# Tuning a minibinder against an anti-sigma factor antagonist

A single phenylalanine, perched on a loop, is the only aromatic residue at this binding site. It lies beside a helical surface of leucines, isoleucines and a methionine, bordered by acidic residues. The target is the anti-sigma B factor antagonist/stage II sporulation protein AA (anti-sigma F factor antagonist) from Bacillaceae.

Target sequence: MIAFSIKAISEQEAVICLDGDLDIDSTEVVEENILPEMESYSQITFDFSKVPFVDSSGMGLLLNIVHALHDQHKSIKIINVNEDVQIVFDLLQIPEIIGEDIFL

Starting 91-residue binder: SIIREILRKLLRKYLERAKNVSEEEFPEFQDEQLEEAEEIVEEDEDLSEEEKEKVKRFARVIFRFFYEQAGFSSFADFIDYLQYREKKLFQ

This is the structural model for those sequences.
């Protein structure tokens, strides 16, 4: 099960550090714990430095998170994706699907 | 990296072959492609055992992600999607 921590940068900006694999078991944590904590922030950065692996369910979850936050007119960024996960993101064309500007 | 190049080659083969597969045959095609990809990785002389397991794990993720798209559309739309992705990735 994925863990997370939140670093408030300001009243409007937070960095969410994800820790663990992003997979089907992550869905409950993201939807019930992570997303509710994001309601007060308008600028959200997901730090993937401790995410070693993302499976197909995790990819779907990521797409849903980005779409939900964009629908709320929030800014989202993704940082510190390791080289192996980046390879998968590129081959699945994730940046094209959710926006290349999201990735730093 | 060598991992990226191997995964890219495996995905290219999958997408190029998929366009000629009927809806009835596709589930078996999917299984056969994954098995073939794992054999190719296992026989690679330049990868360590740890790298082989990683590439196989990623290949399973990639192939499953594409195959899952078949569940959300007609088969014809699914094949069109795969051809679109092939063109974007490999021209």
């Amino acid at each position: 099960m994925i863990a997370f921590s939140i670093k408030a940068i300001s009243e409007q900006e937070a960095v969410i550090c994800l820790d663990g694999d992003l997979d089907i078991d992550s869905t409950e944590v993201v939807e019930e714990n992570i997303l509710p904590e994001m309601e007060s922030y308008s600028q959200i950065t997901f730090d993937f430095s401790k995410v070693p692996f993302v499976d197909s369910s995790g990819m779907g979850l990521l797409l849903n998170i980005v779409h939900a936050l964009h629908d709320q007119h929030k800014s989202i960024k993704i940082i510190n994706v390791n080289e192996d996960v980046q390879i998968v993101f590129d081959l699945l064309q994730i940046p094209e699907i959710i926006g290349e500007d999201i990735f730093l | 990296s060598i991992i990226r190049e191997i995964l890219r080659k495996l995905l290219r083969k999958y997408l190029e072959r998929a366009k000629n597969v009927s809806e009835e045959e596709f589930p078996e095609f999917q299984d056969e492609q994954l098995e073939e990809a794992e054999e190719i990785v296992e026989e690679d002389e330049d990868l360590s055992e740890e790298e082989k397991e990683k590439v196989k794990r990623f290949a399973r993720v990639i192939f499953r992600f594409f195959y899952e798209q078949a569940g959300f559309s007609s088969f014809a739309d699914f094949i069109d999607y795969l051809q679109y992705r092939e063109k974007k990735l490999f021209q």

All structures and outcomes here were computed, and none was confirmed by experiment. Each variant was built on the best design so far and compared with it, and substitutions were carried forward only where stated.

## 1. R85G

For the R85G variant, predicted binding deteriorated sharply. Binder Arg85, in helix 4, had hydrogen-bonded to target Gln93, rested against Gln93 and Ile97, and formed a salt bridge with Glu96. Glycine only grazed Gln93. Removing the side chain probably explained part of the loss, and glycine may also have loosened the helix.

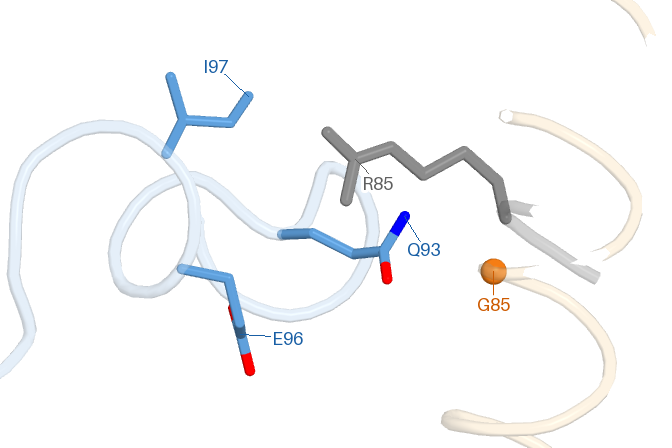
R85G near target Gln93, Glu96 and Ile97, with the old side chain in gray, the new one in orange and target residues in blue. Dashes in these pictures mark polar contacts in a single prediction; the text follows the consensus of the predictions, so the two can differ.

## 2. R57T+F58Y+F65K

Honestly, R57T+F58Y+F65K looked like a big step backward in the prediction. All three sat in binder helix 3. Thr57 stayed against target Phe53 but lost arginine's salt bridge to Asp21, while Tyr58 kept phenylalanine's contacts. Lys65 still reached target Leu92 but traded Met59 for Ser56. A charge beside that greasy patch was a plausible liability, as was the missing salt bridge.

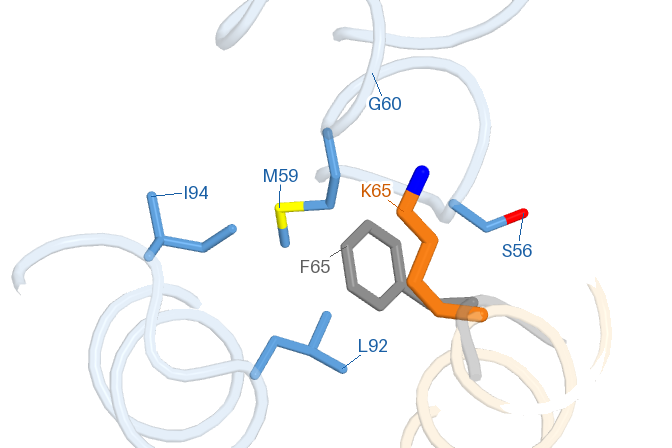
F65K with target Ser56, Met59, Gly60, Leu92 and Ile94.

## 3. L11F+R64N+F65Y

Incorporating L11F+R64N+F65Y reduced predicted affinity. In binder helix 1, Phe11 scarcely met target Leu91, against which leucine had nestled, and Asn64 largely withdrew from target Ser56. Tyr65 kept target Met59 and Leu92 and added Leu63. Since the ring stayed engaged, the weakened contacts elsewhere seemed likelier culprits.

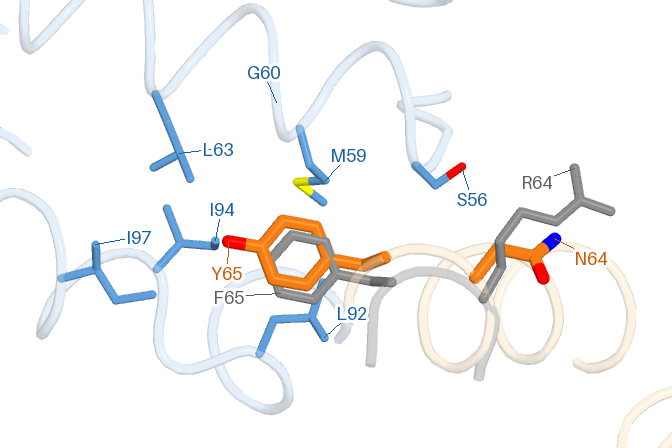
F65Y and R64N near target Ser56, Met59, Leu63 and Leu92.

## 4. V61T+R64D+E86K

The short version for V61T+R64D+E86K: better predicted binding. In binder helix 3, Val61 had leaned on target Phe53 and Asp55. Thr61, similar in size but bearing a hydroxyl, kept Asp55 and hydrogen-bonded to the backbone of target Val54. Asp64 only brushed target Ser56, and binder position 86, in helix 4, made no lasting contact before or after.

The hydrogen bond was a tempting explanation, but no substitution was tested alone. All three were carried forward in the new best design so far.

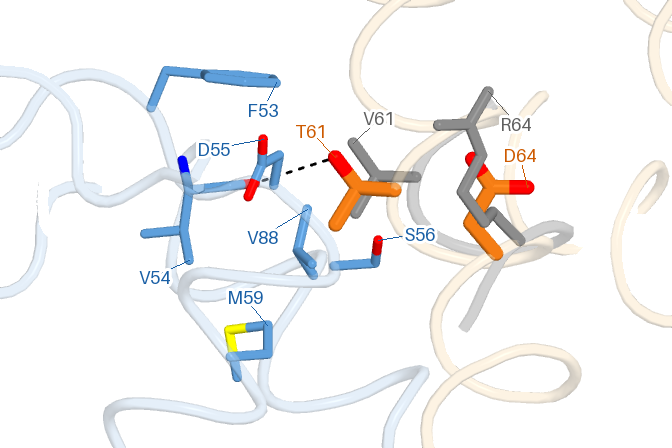
V61T and R64D beside target Phe53, Val54, Asp55 and Ser56.

## 5. F58H+F65L+R85Q

For the F58H+F65L+R85Q variant, modelled binding fell steeply. Binder His58 kept phenylalanine's neighbors, target Phe53, Asp84 and Val88, but offered them a more polar ring. Phe65 had now been covering target Met59, Leu63, Leu92 and Ile94, whereas Leu65 lost Leu63 and Ile94 and picked up Ser56. Gln85 retained only the hydrogen bond to target Gln93. Together, the changes probably thinned the hydrophobic interface.

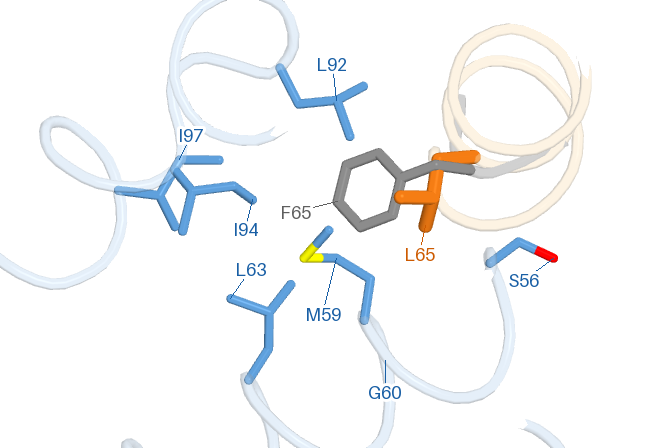
F65L among target Met59, Leu63, Leu92 and Ile94.

## 6. R4K+D64Q+F65N

Honestly, the R4K+D64Q+F65N mutant looked much weaker in the model. In binder helix 1, Lys4 preserved arginine's contact with target Ile87 and salt bridge to Asp90, while Gln64 settled against target Ser56. Asn65, however, held none of phenylalanine's contacts. A small amide is a poor cover for methionine and leucines, making it the leading suspect.

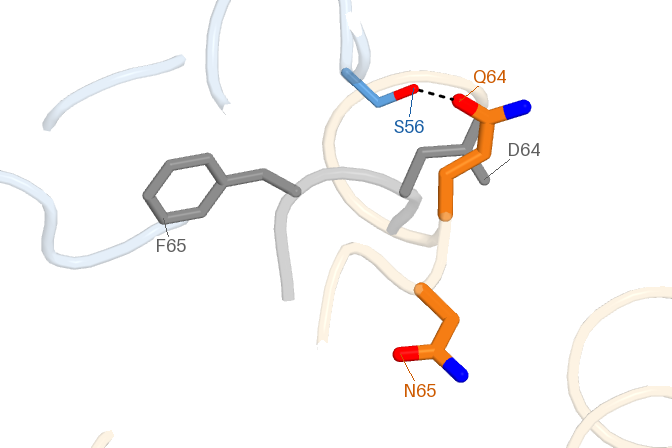
F65N and D64Q near target Ser56, with the old binder laid onto the new pose.

## 7. L7M

Incorporating L7M lowered the expected affinity. In binder helix 1, Leu7 had only skimmed target Ile87 and Leu91. Methionine pressed against Leu91, but binder Arg8 lost its own contact there. That exchange did not clearly explain the decline.

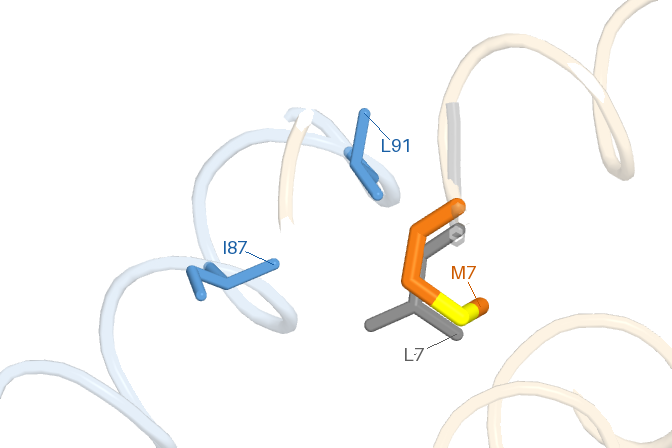
L7M beside target Ile87 and Leu91.

## 8. R85T

The short version for R85T: likely no change in binding. Binder Thr85 kept the hydrogen bond to target Gln93 while giving up arginine's packing against Gln93 and Ile97. Set beside the glycine result, this suggested that a modest side chain was enough here, without arginine's length or charge.

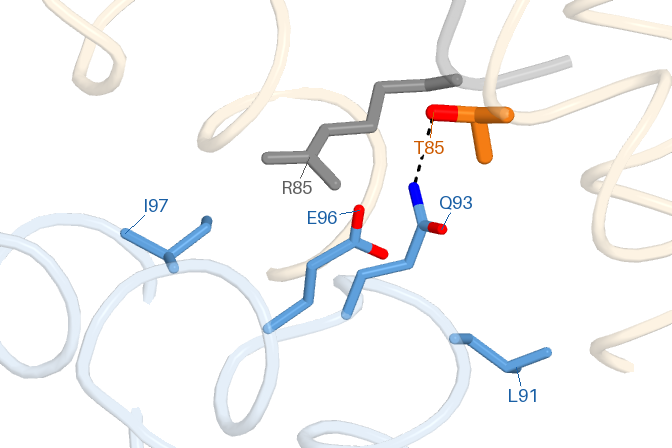
R85T with target Leu91, Gln93, Glu96 and Ile97.

## 9. F58M

For the F58M variant, predicted binding improved. Binder Met58 kept target Asp84 and Val88, let go of Phe53 and reached Ile87. A flexible hydrophobic chain may have fitted this helical surface better than a rigid ring. The gain came even though binder Thr61 lost its backbone hydrogen bond to target Val54, so that bond seemed dispensable. F58M was carried forward in the new best design so far.

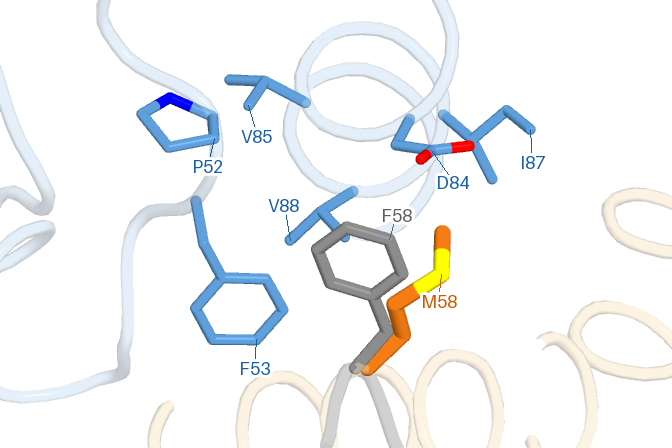
F58M among target Phe53, Asp84, Ile87 and Val88.

## 10. M58L+E68F+Y84E

Honestly, M58L+E68F+Y84E looked like a wash in the prediction. Binder Leu58 touched target Phe53 and Asp84 but left Ile87 and Val88. Phe68 in helix 3 and Glu84 in helix 4 gave up hydrogen bonds to target Ser56 and Glu96, respectively. Binder Thr61 regained its bond to target Val54 and reached Val88, which may have compensated.

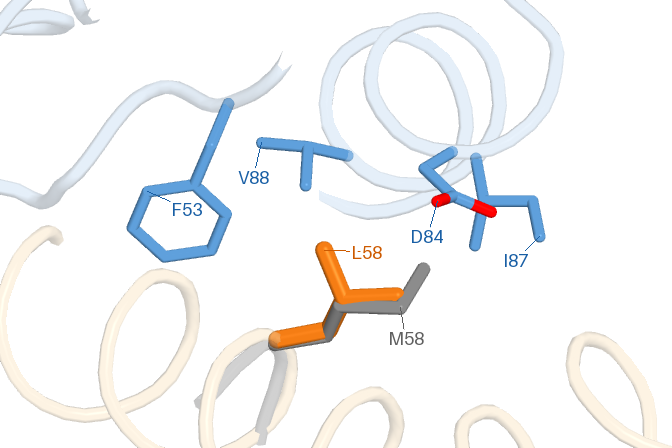
M58L with target Phe53, Asp84, Ile87 and Val88.

## 11. R4Y+F65Y+K88R

Incorporating R4Y+F65Y+K88R left predicted affinity about where it was. Binder Tyr4 exchanged the salt bridge to target Asp90 for contact with Leu91, while keeping Ile87. Arg88, in helix 4, preserved lysine's salt bridge to target Glu96. Tyr65 covered target Met59, Leu63 and Leu92 just as phenylalanine had, suggesting that either ring could serve.

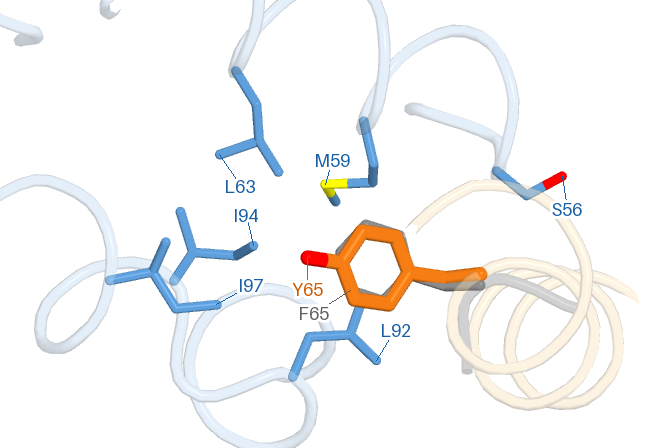
F65Y against target Met59, Leu63 and Leu92.

## 12. S1M+M58L+L89D

The short version for S1M+M58L+L89D: far worse predicted binding. At the binder's N terminus, Met1 was as marginal as serine, and Leu58 retained only target Asp84. In helix 4, Leu89 had rested on target Leu91 and Gln93, but aspartate lost both. Because M58L had appeared in a neutral variant, suspicion fell on Asp89, an acid replacing a hydrophobic contact near an already acidic surface.

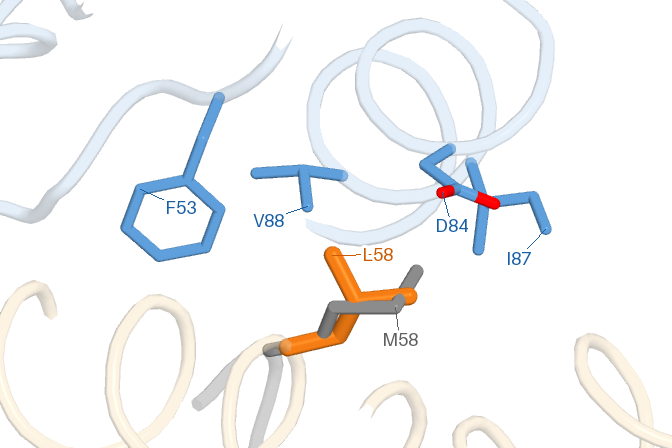
M58L near target Phe53, Asp84, Ile87 and Val88.

## 13. K54R+Q69R+R85H

For the K54R+Q69R+R85H variant, binding probably stayed much the same. In binder helix 3, Arg54 maintained lysine's salt bridge to target Asp84, and position 69 remained disengaged. His85 hydrogen-bonded to target Gln93 and lay against Leu92 and Gln93. Both binder positions 85 and 88 lost their salt bridges to target Glu96, which hinted that those pairings were optional.

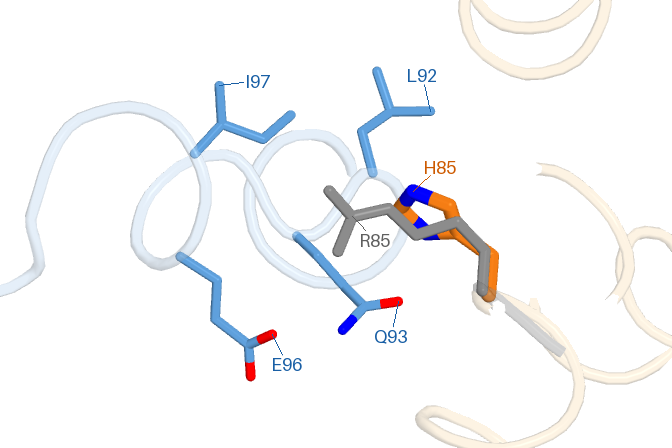
R85H with target Leu92, Gln93, Glu96 and Ile97.

## 14. L7W+K54I+F65N

Honestly, L7W+K54I+F65N looked like a major setback for predicted binding. The model could not place this binder reliably, so its contacts were unknown. The substitutions added bulk near target Leu91, removed the charge that paired with target Asp84, and again replaced the ring at binder position 65 with asparagine. Any of them could have contributed.

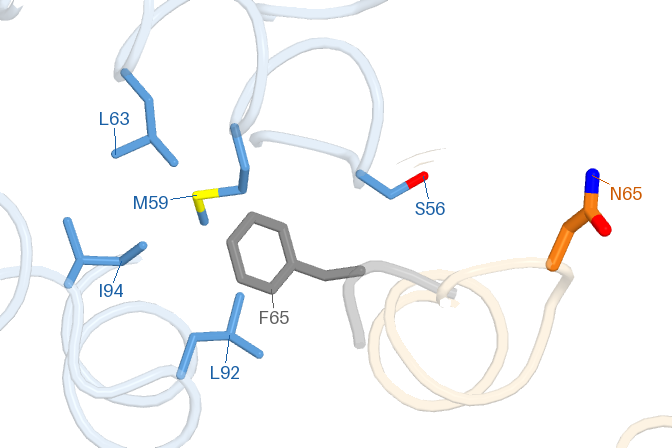
F65N near target Met59, Leu63 and Leu92, with the variant laid onto the earlier design's pose.

## 15. R4N+D64H+L89E

Incorporating R4N+D64H+L89E weakened modelled affinity. Binder Asn4 lost the salt bridge to target Asp90 and hardly reached Ile87. His64, like aspartate, only grazed target Ser56, and Glu89 gave up Leu89's hold on target Leu91 and Gln93. Unlike the earlier Tyr4, asparagine offered little packing in return, so lost hydrophobic contact at binder positions 4 and 89 was a plausible cause.

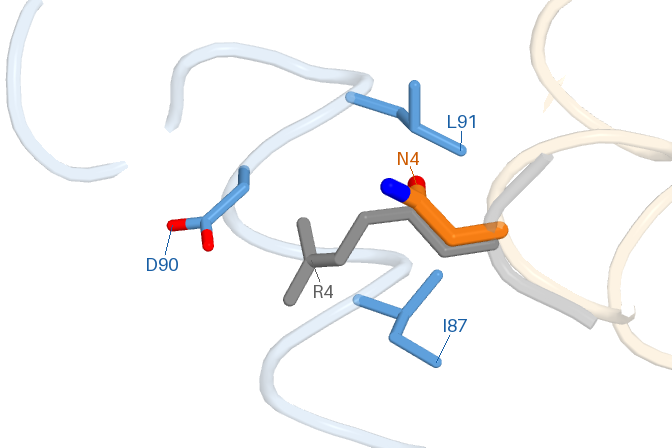
R4N beside target Ile87, Asp90 and Leu91.

## 16. R8S+K54R+R85M

The short version for R8S+K54R+R85M: no real change in predicted binding. In binder helix 1, Ser8 mostly relinquished arginine's contact with target Leu91, while Arg54 again paired with target Asp84. Met85 lay against target Gln93 with neither a hydrogen bond nor a salt bridge. Simple packing apparently could suffice at that position.

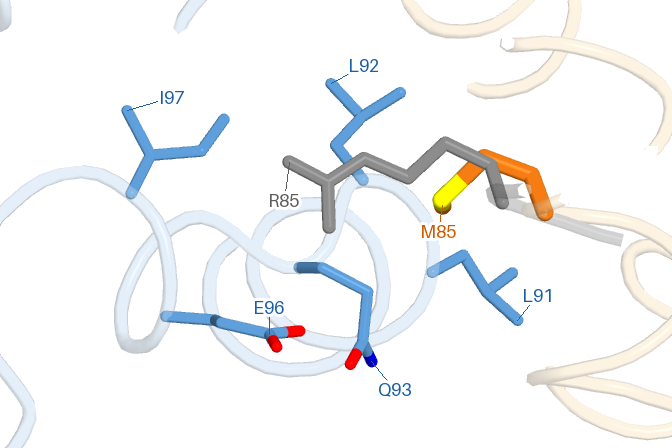
R85M with target Leu91, Leu92, Gln93, Glu96 and Ile97.

## 17. L11F+T61W+F65W

For the L11F+T61W+F65W variant, computed binding dropped heavily. Binder Phe11 again barely reached target Leu91. Where Thr61 had touched only target Asp55, tryptophan spread from Phe53 through Ser56 and onto Val85, Val88, Phe89 and Leu92. Trp65 added target Ser56 and Gly60 to phenylalanine's contacts. Binder Ile62, meanwhile, lost target Leu91. The larger rings may have crowded the interface despite touching more of it.

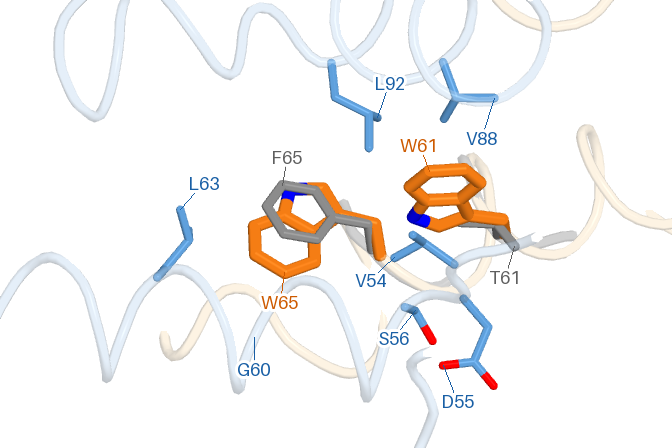
T61W and F65W among target Val54, Asp55, Ser56, Leu63, Val88 and Leu92.

## 18. R85G

Honestly, R85G looked like a step backward in this background's prediction, though a smaller one than before. Binder Gly85 kept none of arginine's contacts with target Gln93, Glu96 and Ile97. Nearby, binder Tyr84 lost its hydrogen bond to target Glu96, and binder Leu89 left target Leu91. That pattern was consistent with glycine unsettling helix 4.

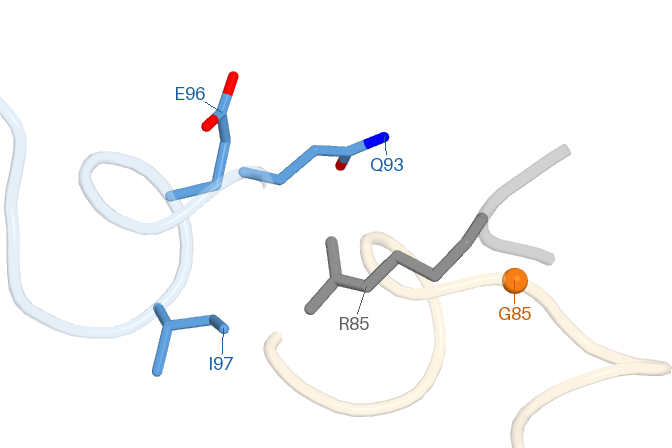
R85G beside target Gln93, Glu96 and Ile97.

## 19. M58K+Y84W+L89A

Incorporating M58K+Y84W+L89A cut predicted affinity drastically, and no dependable binding geometry emerged. Binder Lys58 put a charge where methionine had met target Ile87 and Val88. Trp84 removed the hydroxyl that had bonded to target Glu96, and Ala89 shortened the side chain that had covered target Leu91. Disrupting two hydrophobic contacts was a reasonable but untested explanation.

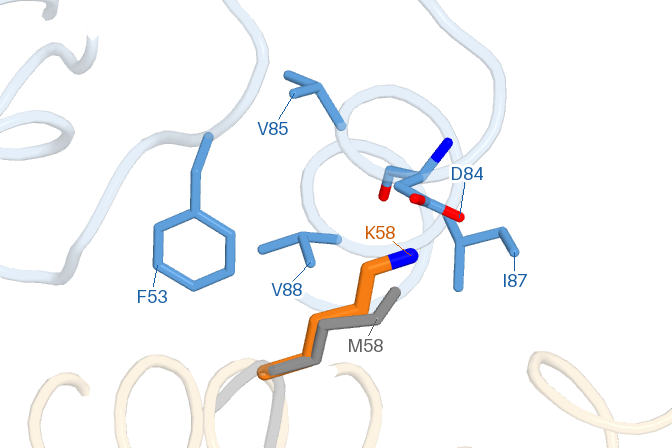
M58K near target Asp84, Ile87 and Val88, with the variant laid onto the earlier design's pose.

## What this target wants from a binder

The best design overall was variant 9, carrying F58M+V61T+R64D+E86K. Its predicted binding was far better than the starting design's, and its interface was modelled with confidence.

Final sequence: SIIREILRKLLRKYLERAKNVSEEEFPEFQDEQLEEAEEIVEEDEDLSEEEKEKVKRMARTIFDFFYEQAGFSSFADFIDYLQYRKKKLFQ

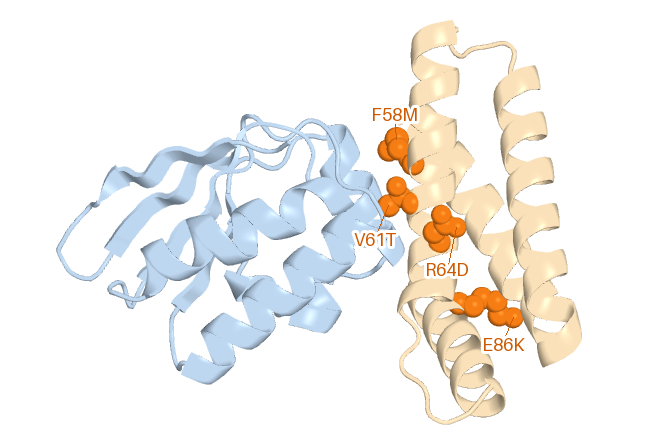
The final complex, with the target in pale blue, the binder in pale orange and side chains that differ from the start as orange spheres.

The predictions favored a hydrophobic center on binder helix 3. Methionine at position 58, against target Ile87 and Val88, was the only substitution to give a gain by itself. Position 65 did best with phenylalanine or tyrosine over target Met59, Leu63 and Leu92. Position 61 seemed to suit a compact residue such as threonine. Binder Ile62 and Phe66 also rested on target Leu92 but were never varied.

On the flanks, the predictions favored keeping binder Leu7, Leu11 and Leu89 around target Leu91. Position 4 appeared to accept arginine or tyrosine against target Ile87, and position 54 lysine or arginine opposite target Asp84. Binder Arg57 paired with target Asp21 and was replaced only in a variant that fared poorly. Position 85, beside target Gln93, tolerated arginine, threonine, histidine or methionine.

The clearest substitutions to avoid were R85G and L7M, each predicted to weaken binding on its own. With less certainty, because they came in combinations, the predictions also disfavored lysine or histidine at binder position 58, lysine, asparagine or leucine at 65, acids or alanine at 89, phenylalanine at 11, and paired tryptophans at 61 and 65.